The target is an Ig-like domain-containing cytochrome c-type biogenesis protein H from Nitrosomonadaceae.

Target sequence: MNPFTAAANPTSGTLSGTVTLSASIAGKASPEDTLFIFARSTEGPPMPRAITVKKVKDLPVSFLLTDGMGARPDLKISNVPQLIITARISKSGKAMPESGDLQGLSQKVKPGDKDISIVIDQQIP

Starting nanobody, numbered sequentially along the chain: QVQLQESGGGLVQAGGSLRLSCVASGRSVSDLINVWFRQAPGKERKFVAAIDVEGTYYAESVKGRFTISRDNAKNTVHLQMNSLKPEDTAVYYCHSFDFNTLQEYWGKGTQVTVSS

Predicted starting complex, target first:
Amino acid sequence: MNPFTAAANPTSGTLSGTVTLSASIAGKASPEDTLFIFARSTEGPPMPRAITVKKVKDLPVSFLLTDGMGARPDLKISNVPQLIITARISKSGKAMPESGDLQGLSQKVKPGDKDISIVIDQQIP
Amino acid sequence: QVQLQESGGGLVQAGGSLRLSCVASGRSVSDLINVWFRQAPGKERKFVAAIDVEGTYYAESVKGRFTISRDNAKNTVHLQMNSLKPEDTAVYYCHSFDFNTLQEYWGKGTQVTVSS
Repeated sequence: MNPFTAAANPTSGTLSGTVTLSASIAGKASPEDTLFIFARSTEGPPMPRAITVKKVKDLPVSFLLTDGMGARPDLKISNVPQLIITARISKSGKAMPESGDLQGLSQKVKPGDKDISIVIDQQIP
Repeated sequence: QVQLQESGGGLVQAGGSLRLSCVASGRSVSDLINVWFRQAPGKERKFVAAIDVEGTYYAESVKGRFTISRDNAKNTVHLQMNSLKPEDTAVYYCHSFDFNTLQEYWGKGTQVTVSS
């Protein structure tokens, strides 16, 4: 630990928590299906501020999203007031939603929030 | 490689309308997040509107006046601009973003000038 790293706030550009899969729709997912976990601002450009990739077989899974994991260097977790995190199980392996994909959304969160719980409980029509 | 070409800019009086178009080649616009940005002289580039498979998104300053739409058959994104104001004067840029590869593409821009 370095007590003099006063210029850095390591949690301000992060979002962390856990994704679970609802028992009611678990039968619609396959273990090797791709699981995307990504944060987007509630306002402004819809491009992801951070995205990470897992597999359905990893569920229940912890996630850590950080500045620098996003679409563009200027699209950060830390530079917007509110975000929503989406966890989406993709049948095609693409991040963009398609009919039959499964997803869950967080509530509105703010930069640095921890212990965010996301339940995948919706099927996209 | 995606290429984007804007058209439809020009000079218009306040209260008037313009329709911008952005024709894409190399990829289907339905597979991308399509965005309009604008940049006024001496100012930073600002978000105007976006469209993807999930819906449409607007900057507060243009809500109710501008409409973004997509014509998949012509591989074209449109921005219908109504009730134009002098403060809408800017170069308007078409932008596309591929969510799967995190690649972005930019058009060269089209000038919109709204006279008072």

All structures and changes in binding described here are computed predictions, not measurements.

The double replacement F99M and L102F, in the binder's CDR3, is likely an improvement. Met99 keeps the contacts of Phe99 with target Phe38, Pro48, Ala95 and Met96 but gives up Ile51. Phe102 still covers target Ile51, as leucine does, and also reaches Gly70 and Ala71. Nearby, binder Asn100 gains a hydrogen bond to the backbone of target Gly93, while binder Phe97 loses target Pro48. The ring's broader reach may help, though the two effects cannot be separated. This mutant becomes the parent sequence.

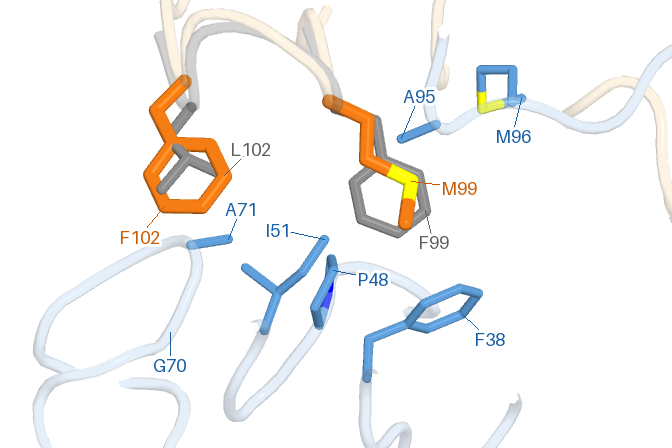
F99M and L102F, with old side chains in gray, new ones in orange, and target Phe38, Pro48, Ile51, Gly70, Ala71, Ala95 and Met96 in blue. The close-ups each come from a single predicted structure, whose polar contacts are dashed; the text follows the consensus of the predictions, so the two can differ.

There is reason to expect that E104N, also in CDR3, makes binding stronger. Glu104 forms a salt bridge with target Arg72, whereas the shorter, neutral Asn104 hydrogen-bonds to the backbone of target Ala71. Binder Phe97 also regains target Pro48, and binder Asp31 pairs with target Lys94. An amide can donate a hydrogen bond where a carboxylate cannot, which may suit this loop better than a charge pair does. E104N is retained.

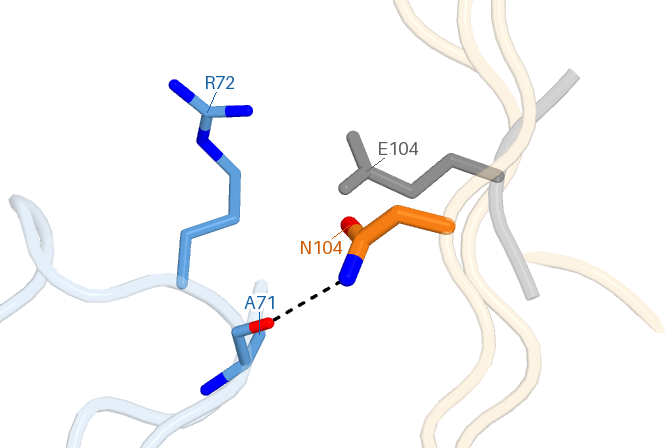
E104N beside target Ala71 and Arg72.

As far as predicted binding goes, combining V35H in CDR1 with D52E in CDR2 is highly detrimental. In the parent sequence, Val35 rests against target Met47, and Asp52 touches target Met96 and forms a salt bridge with Arg40. The mutant cannot be placed reliably on the target, so its contacts are unknown. A bulkier, polar histidine might crowd the methionine, or the longer glutamate might fit poorly. Neither replacement is kept.

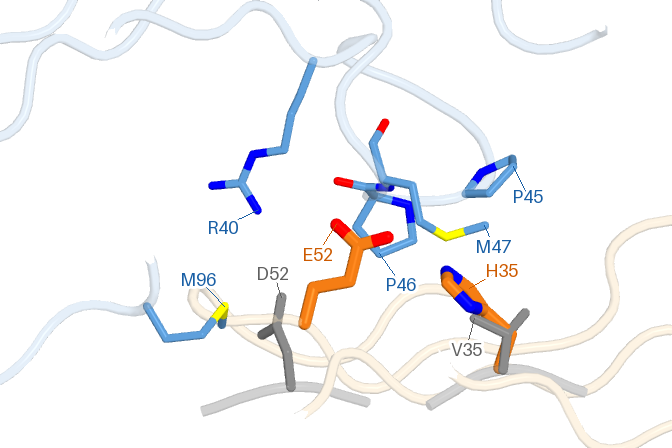
V35H and D52E laid onto the parent's pose, with target Arg40, Pro45, Pro46, Met47 and Met96.

The CDR2 replacement E54L is likely a setback. Glu54 forms salt bridges with target Arg40 and Arg88 while lying against Pro97. Leucine preserves only the proline contact, suggesting that nonpolar packing here cannot make up for a negative charge facing the arginines. The parent sequence keeps Glu54.

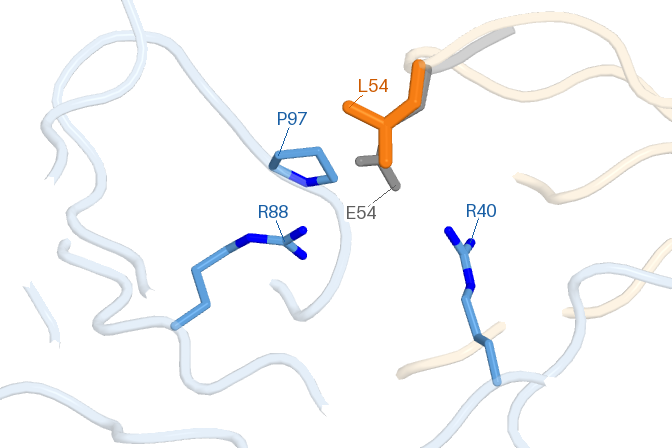
E54L with target Arg40, Arg88 and Pro97.

There is reason to expect that Y57R in CDR2, together with N100D in CDR3, strengthens binding. Like Tyr57, Arg57 lies against target Pro46, but it adds hydrogen bonds to the backbone of Ser41, Glu43 and Gly44. Asp100 still touches target Lys94 and bonds to the Ala95 backbone, although the bond to Gly93 disappears. Binder Ile33 and Phe37 gain contacts with target Pro46 and Pro45, respectively, while binder Asp31 loses its salt bridge and binder Met99 leaves target Phe38. Arginine's long reach and multiple donors plausibly suit the loop's backbone carbonyls, but its contribution is not isolated. Both replacements enter the parent sequence.

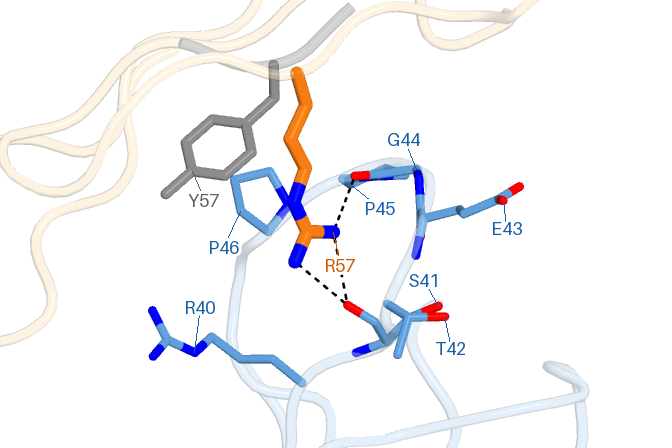
Y57R alongside the target segment from Arg40 to Pro46.

For binding to the target, I33V in CDR1 is predicted to be about neutral. Valine is one carbon smaller than isoleucine yet meets the same target residues, Pro46, Met47 and Met96, and binder Val53 picks up a contact with that last methionine. Either beta-branched side chain seems adequate for this nonpolar patch. Ile33 stays.

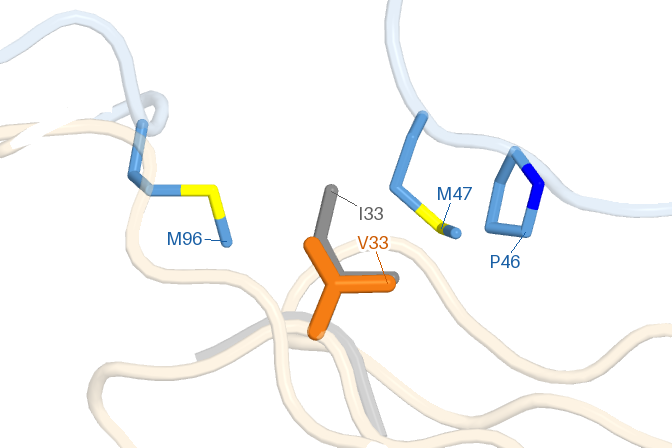
I33V among target Pro46, Met47 and Met96.

The mutant carrying E54V and the CDR3 replacement F97L is likely a major setback. Val54 loses the salt bridges to target Arg40 and Arg88 and only grazes Pro97. Leu97 retains target Met47 and Ala71 but, unlike phenylalanine, misses Pro48. The lost charge probably matters, as it appears to in E54L, and reduced packing at both positions may add to the cost. The parent sequence is unchanged.

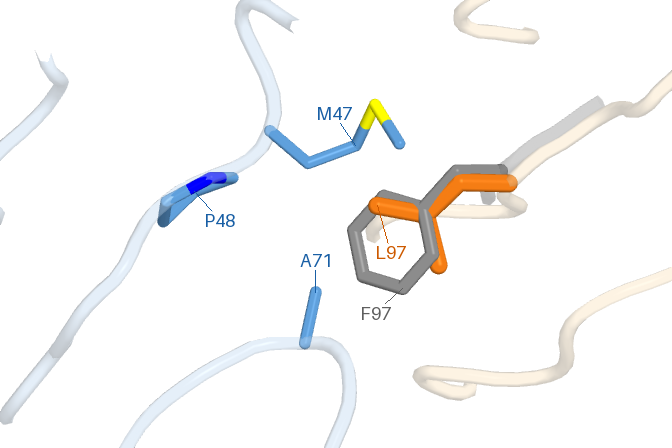
F97L against target Met47, Pro48 and Ala71.

There is reason to expect that D100L makes binding weaker. Asp100 touches target Lys94 and hydrogen-bonds to the backbone of Ala95, whereas Leu100 finds no lasting partner. An added contact between binder Val53 and target Met96 does not make up the difference. Since both asparagine and aspartate engage this loop, the position appears to suit a short polar side chain. Asp100 is kept.

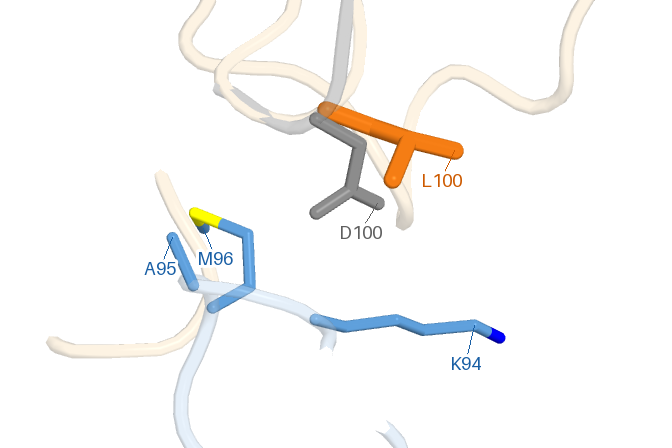
D100L near target Lys94, Ala95 and Met96.

As far as modelled binding goes, I33L is detrimental. Leu33 holds on to target Met47 and Met96 but loses Pro46, although binder Arg57 and Met99 add packing against target Glu43 and Phe38, respectively. Leucine matches isoleucine in size but branches one carbon farther from the backbone. Given that the smaller valine is tolerated, shape seems more important here than volume. The replacement is dropped.

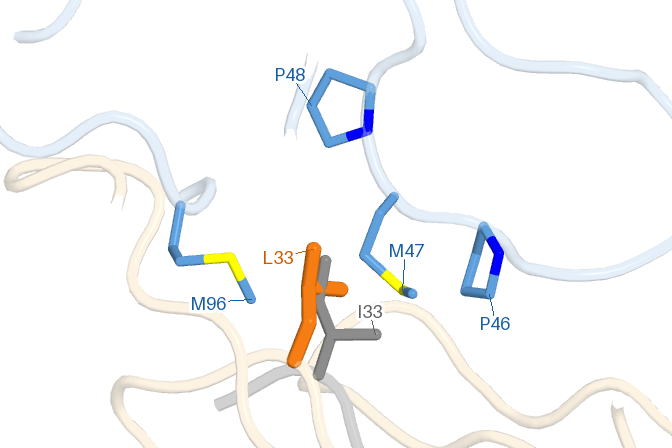
I33L with target Pro46, Met47, Pro48 and Met96.

Pairing I33D with the reversion R57Y is likely a severe setback. No dependable binding arrangement emerges, so any explanation rests on the parent's contacts. Asp33 would bring a charge to the nonpolar surface of target Pro46, Met47 and Met96, and Tyr57 would presumably give up arginine's bonds to the target backbone. Earlier designs dock with Tyr57, which casts suspicion on the aspartate without isolating it. Neither is carried forward.

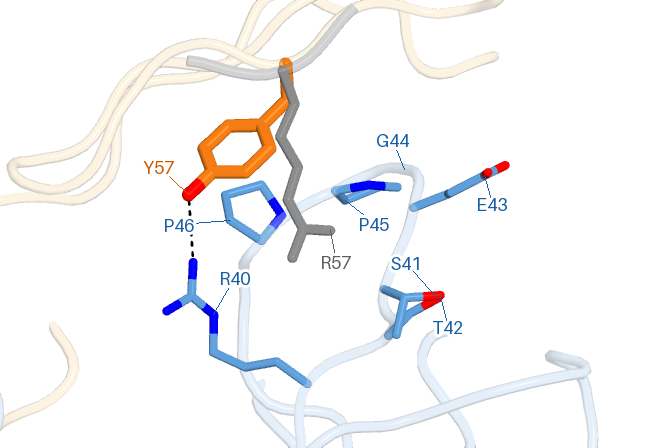
R57Y beside target residues Arg40 through Pro46.

There is reason to expect that I33F with F97G makes binding much weaker. Phe33 retains target Pro46, Met47 and Met96 and adds Pro48, but Gly97 has no side chain to replace the ring lying on Met47, Pro48 and Ala71. Binder Trp106 also loses target Arg72. Binder Asp52 gains a salt bridge to target Arg40, while binder Arg57 bonds to the backbone of target Pro45 but comes near the like charge of Arg40. The missing ring and a more flexible CDR3 are plausible causes, although the bulk of Phe33 may contribute. The parent sequence stands.

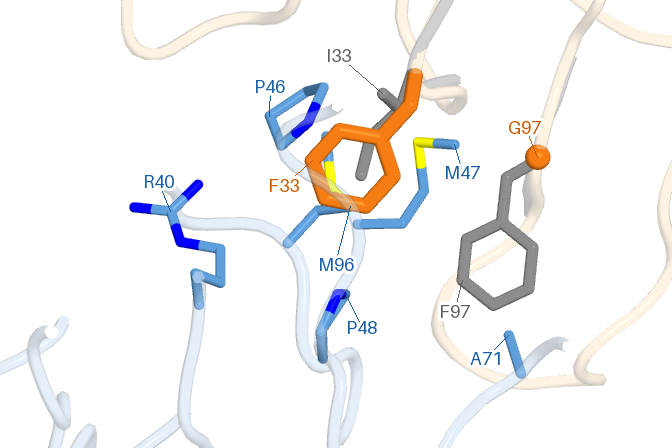
I33F and F97G with target Arg40, Pro46, Met47, Pro48, Ala71 and Met96.

In terms of predicted binding, I33V combined with F97Y is detrimental. Val33 now misses target Met96, and Tyr97 keeps target Met47 and Ala71 but loses Pro48. Binder Phe102 also leaves target Gly70 and Ala71, while binder Val53 gains target Met96 and binder His95 hydrogen-bonds to target Arg72. Because I33V alone is about neutral, the added hydroxyl probably disturbs the packing, either by itself or in concert with valine. This mutant is set aside.

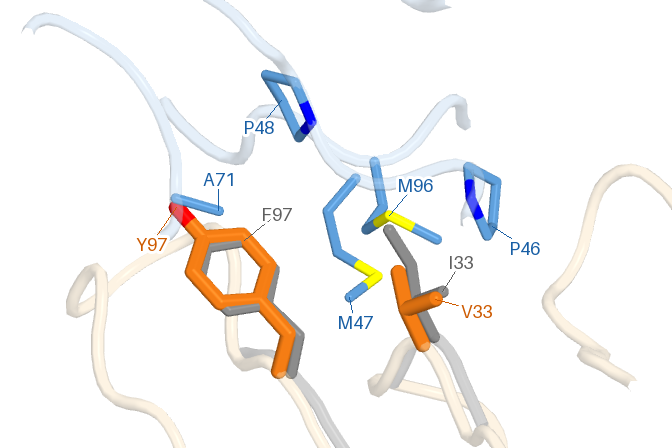
I33V and F97Y with target Pro46, Met47, Pro48, Ala71 and Met96.

M99L is likely a wash. Leu99 sits against target Pro48, Ala95 and Met96 just as Met99 does, suggesting that this site accepts nonpolar side chains of similar size but different shape. The parent sequence retains methionine.

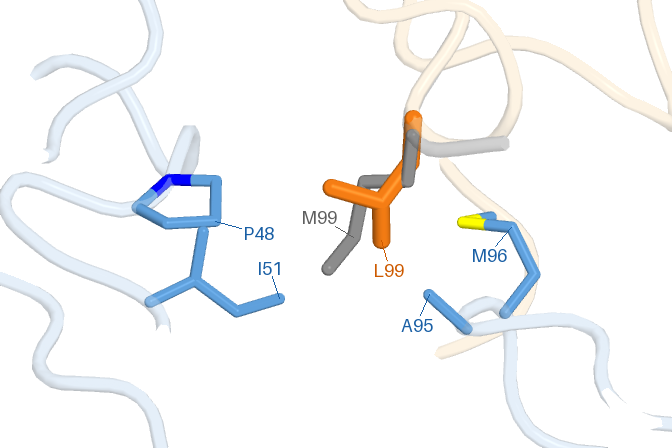
M99L among target Pro48, Ile51, Ala95 and Met96.

There is reason to expect that D52N with R57F weakens binding. Asp52 only brushes target Pro46 and Met96 in the parent sequence, and Asn52 settles against that methionine. Phe57 preserves the contact with target Pro46, but its ring cannot reproduce arginine's hydrogen bonds to the backbone of Ser41, Glu43 and Gly44. Their loss is the likelier explanation, though an effect of removing the charge at binder position 52 cannot be excluded. Neither replacement is adopted.

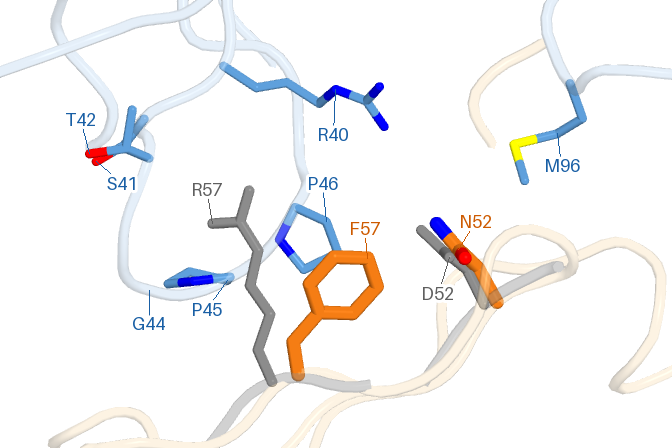
D52N and R57F with target Arg40, Ser41, Thr42, Gly44, Pro45, Pro46 and Met96.

As far as computed binding goes, E54Y with F97L is strongly detrimental. Tyr54 lies against target Arg40 and Pro97 but cannot form glutamate's salt bridges, and Leu97 again falls short of target Pro48. Target Met96 loses binder Ile33 and gains binder Val53. Target Arg40 pairs with binder Asp52 but also sits close to the positive charge of binder Arg57. As in the mutant with E54V and F97L, lost charge pairing and thinner packing may both contribute. The parent sequence is kept.

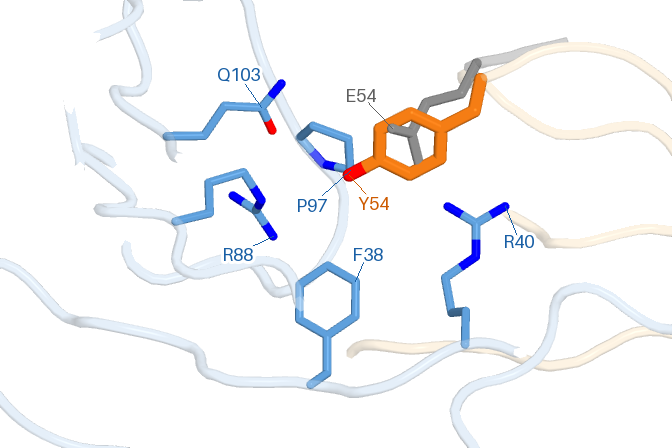
E54Y with target Phe38, Arg40, Arg88, Pro97 and Gln103.

The best design overall carries Y57R, F99M, N100D, L102F and E104N. It is predicted to bind far better than the starting nanobody, and its interface is modelled with confidence.

Final sequence: QVQLQESGGGLVQAGGSLRLSCVASGRSVSDLINVWFRQAPGKERKFVAAIDVEGTRYAESVKGRFTISRDNAKNTVHLQMNSLKPEDTAVYYCHSFDMDTFQNYWGKGTQVTVSS

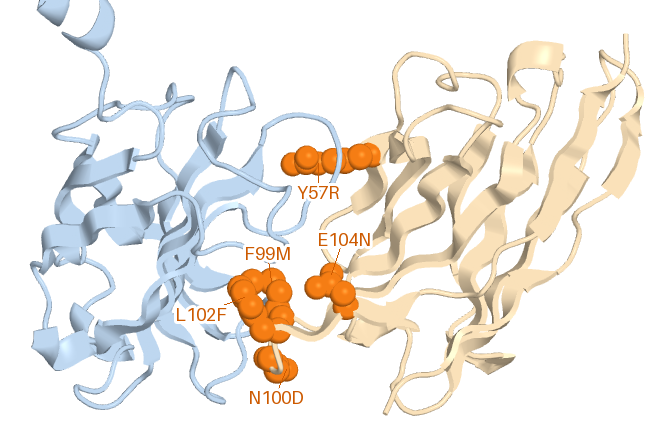
The final complex, with the target in pale blue, the binder in pale orange, and side chains that differ from the start as orange spheres.

The predictions favor a binder that covers the target's nonpolar patch of Pro46, Met47, Pro48 and Met96 with closely fitting side chains. On the binder, this means beta-branched isoleucine or valine at 33, phenylalanine at 97, and methionine or leucine at 99, with Val35 alongside. Binder Phe102 extends the packing to target Ile51, Gly70 and Ala71, and the binder's framework residues Phe37 and Phe47 cover target Pro45.

Around that center, the favored contacts are polar. Binder Glu54 supplies a negative charge for target Arg40 and Arg88, and binder Arg57 donates hydrogen bonds to the target backbone at Ser41, Glu43 and Gly44. A short polar residue at binder position 100 and asparagine at 104 engage the backbone of target Ala95 and Ala71, respectively.

The predictions disfavor leucine at binder positions 33, 54 and 100. On the less direct evidence of double mutants, they also argue against other uncharged residues at 54, an aromatic ring at 57, a charge or large ring at 33, leucine, glycine or tyrosine at 97, and His35 combined with Glu52.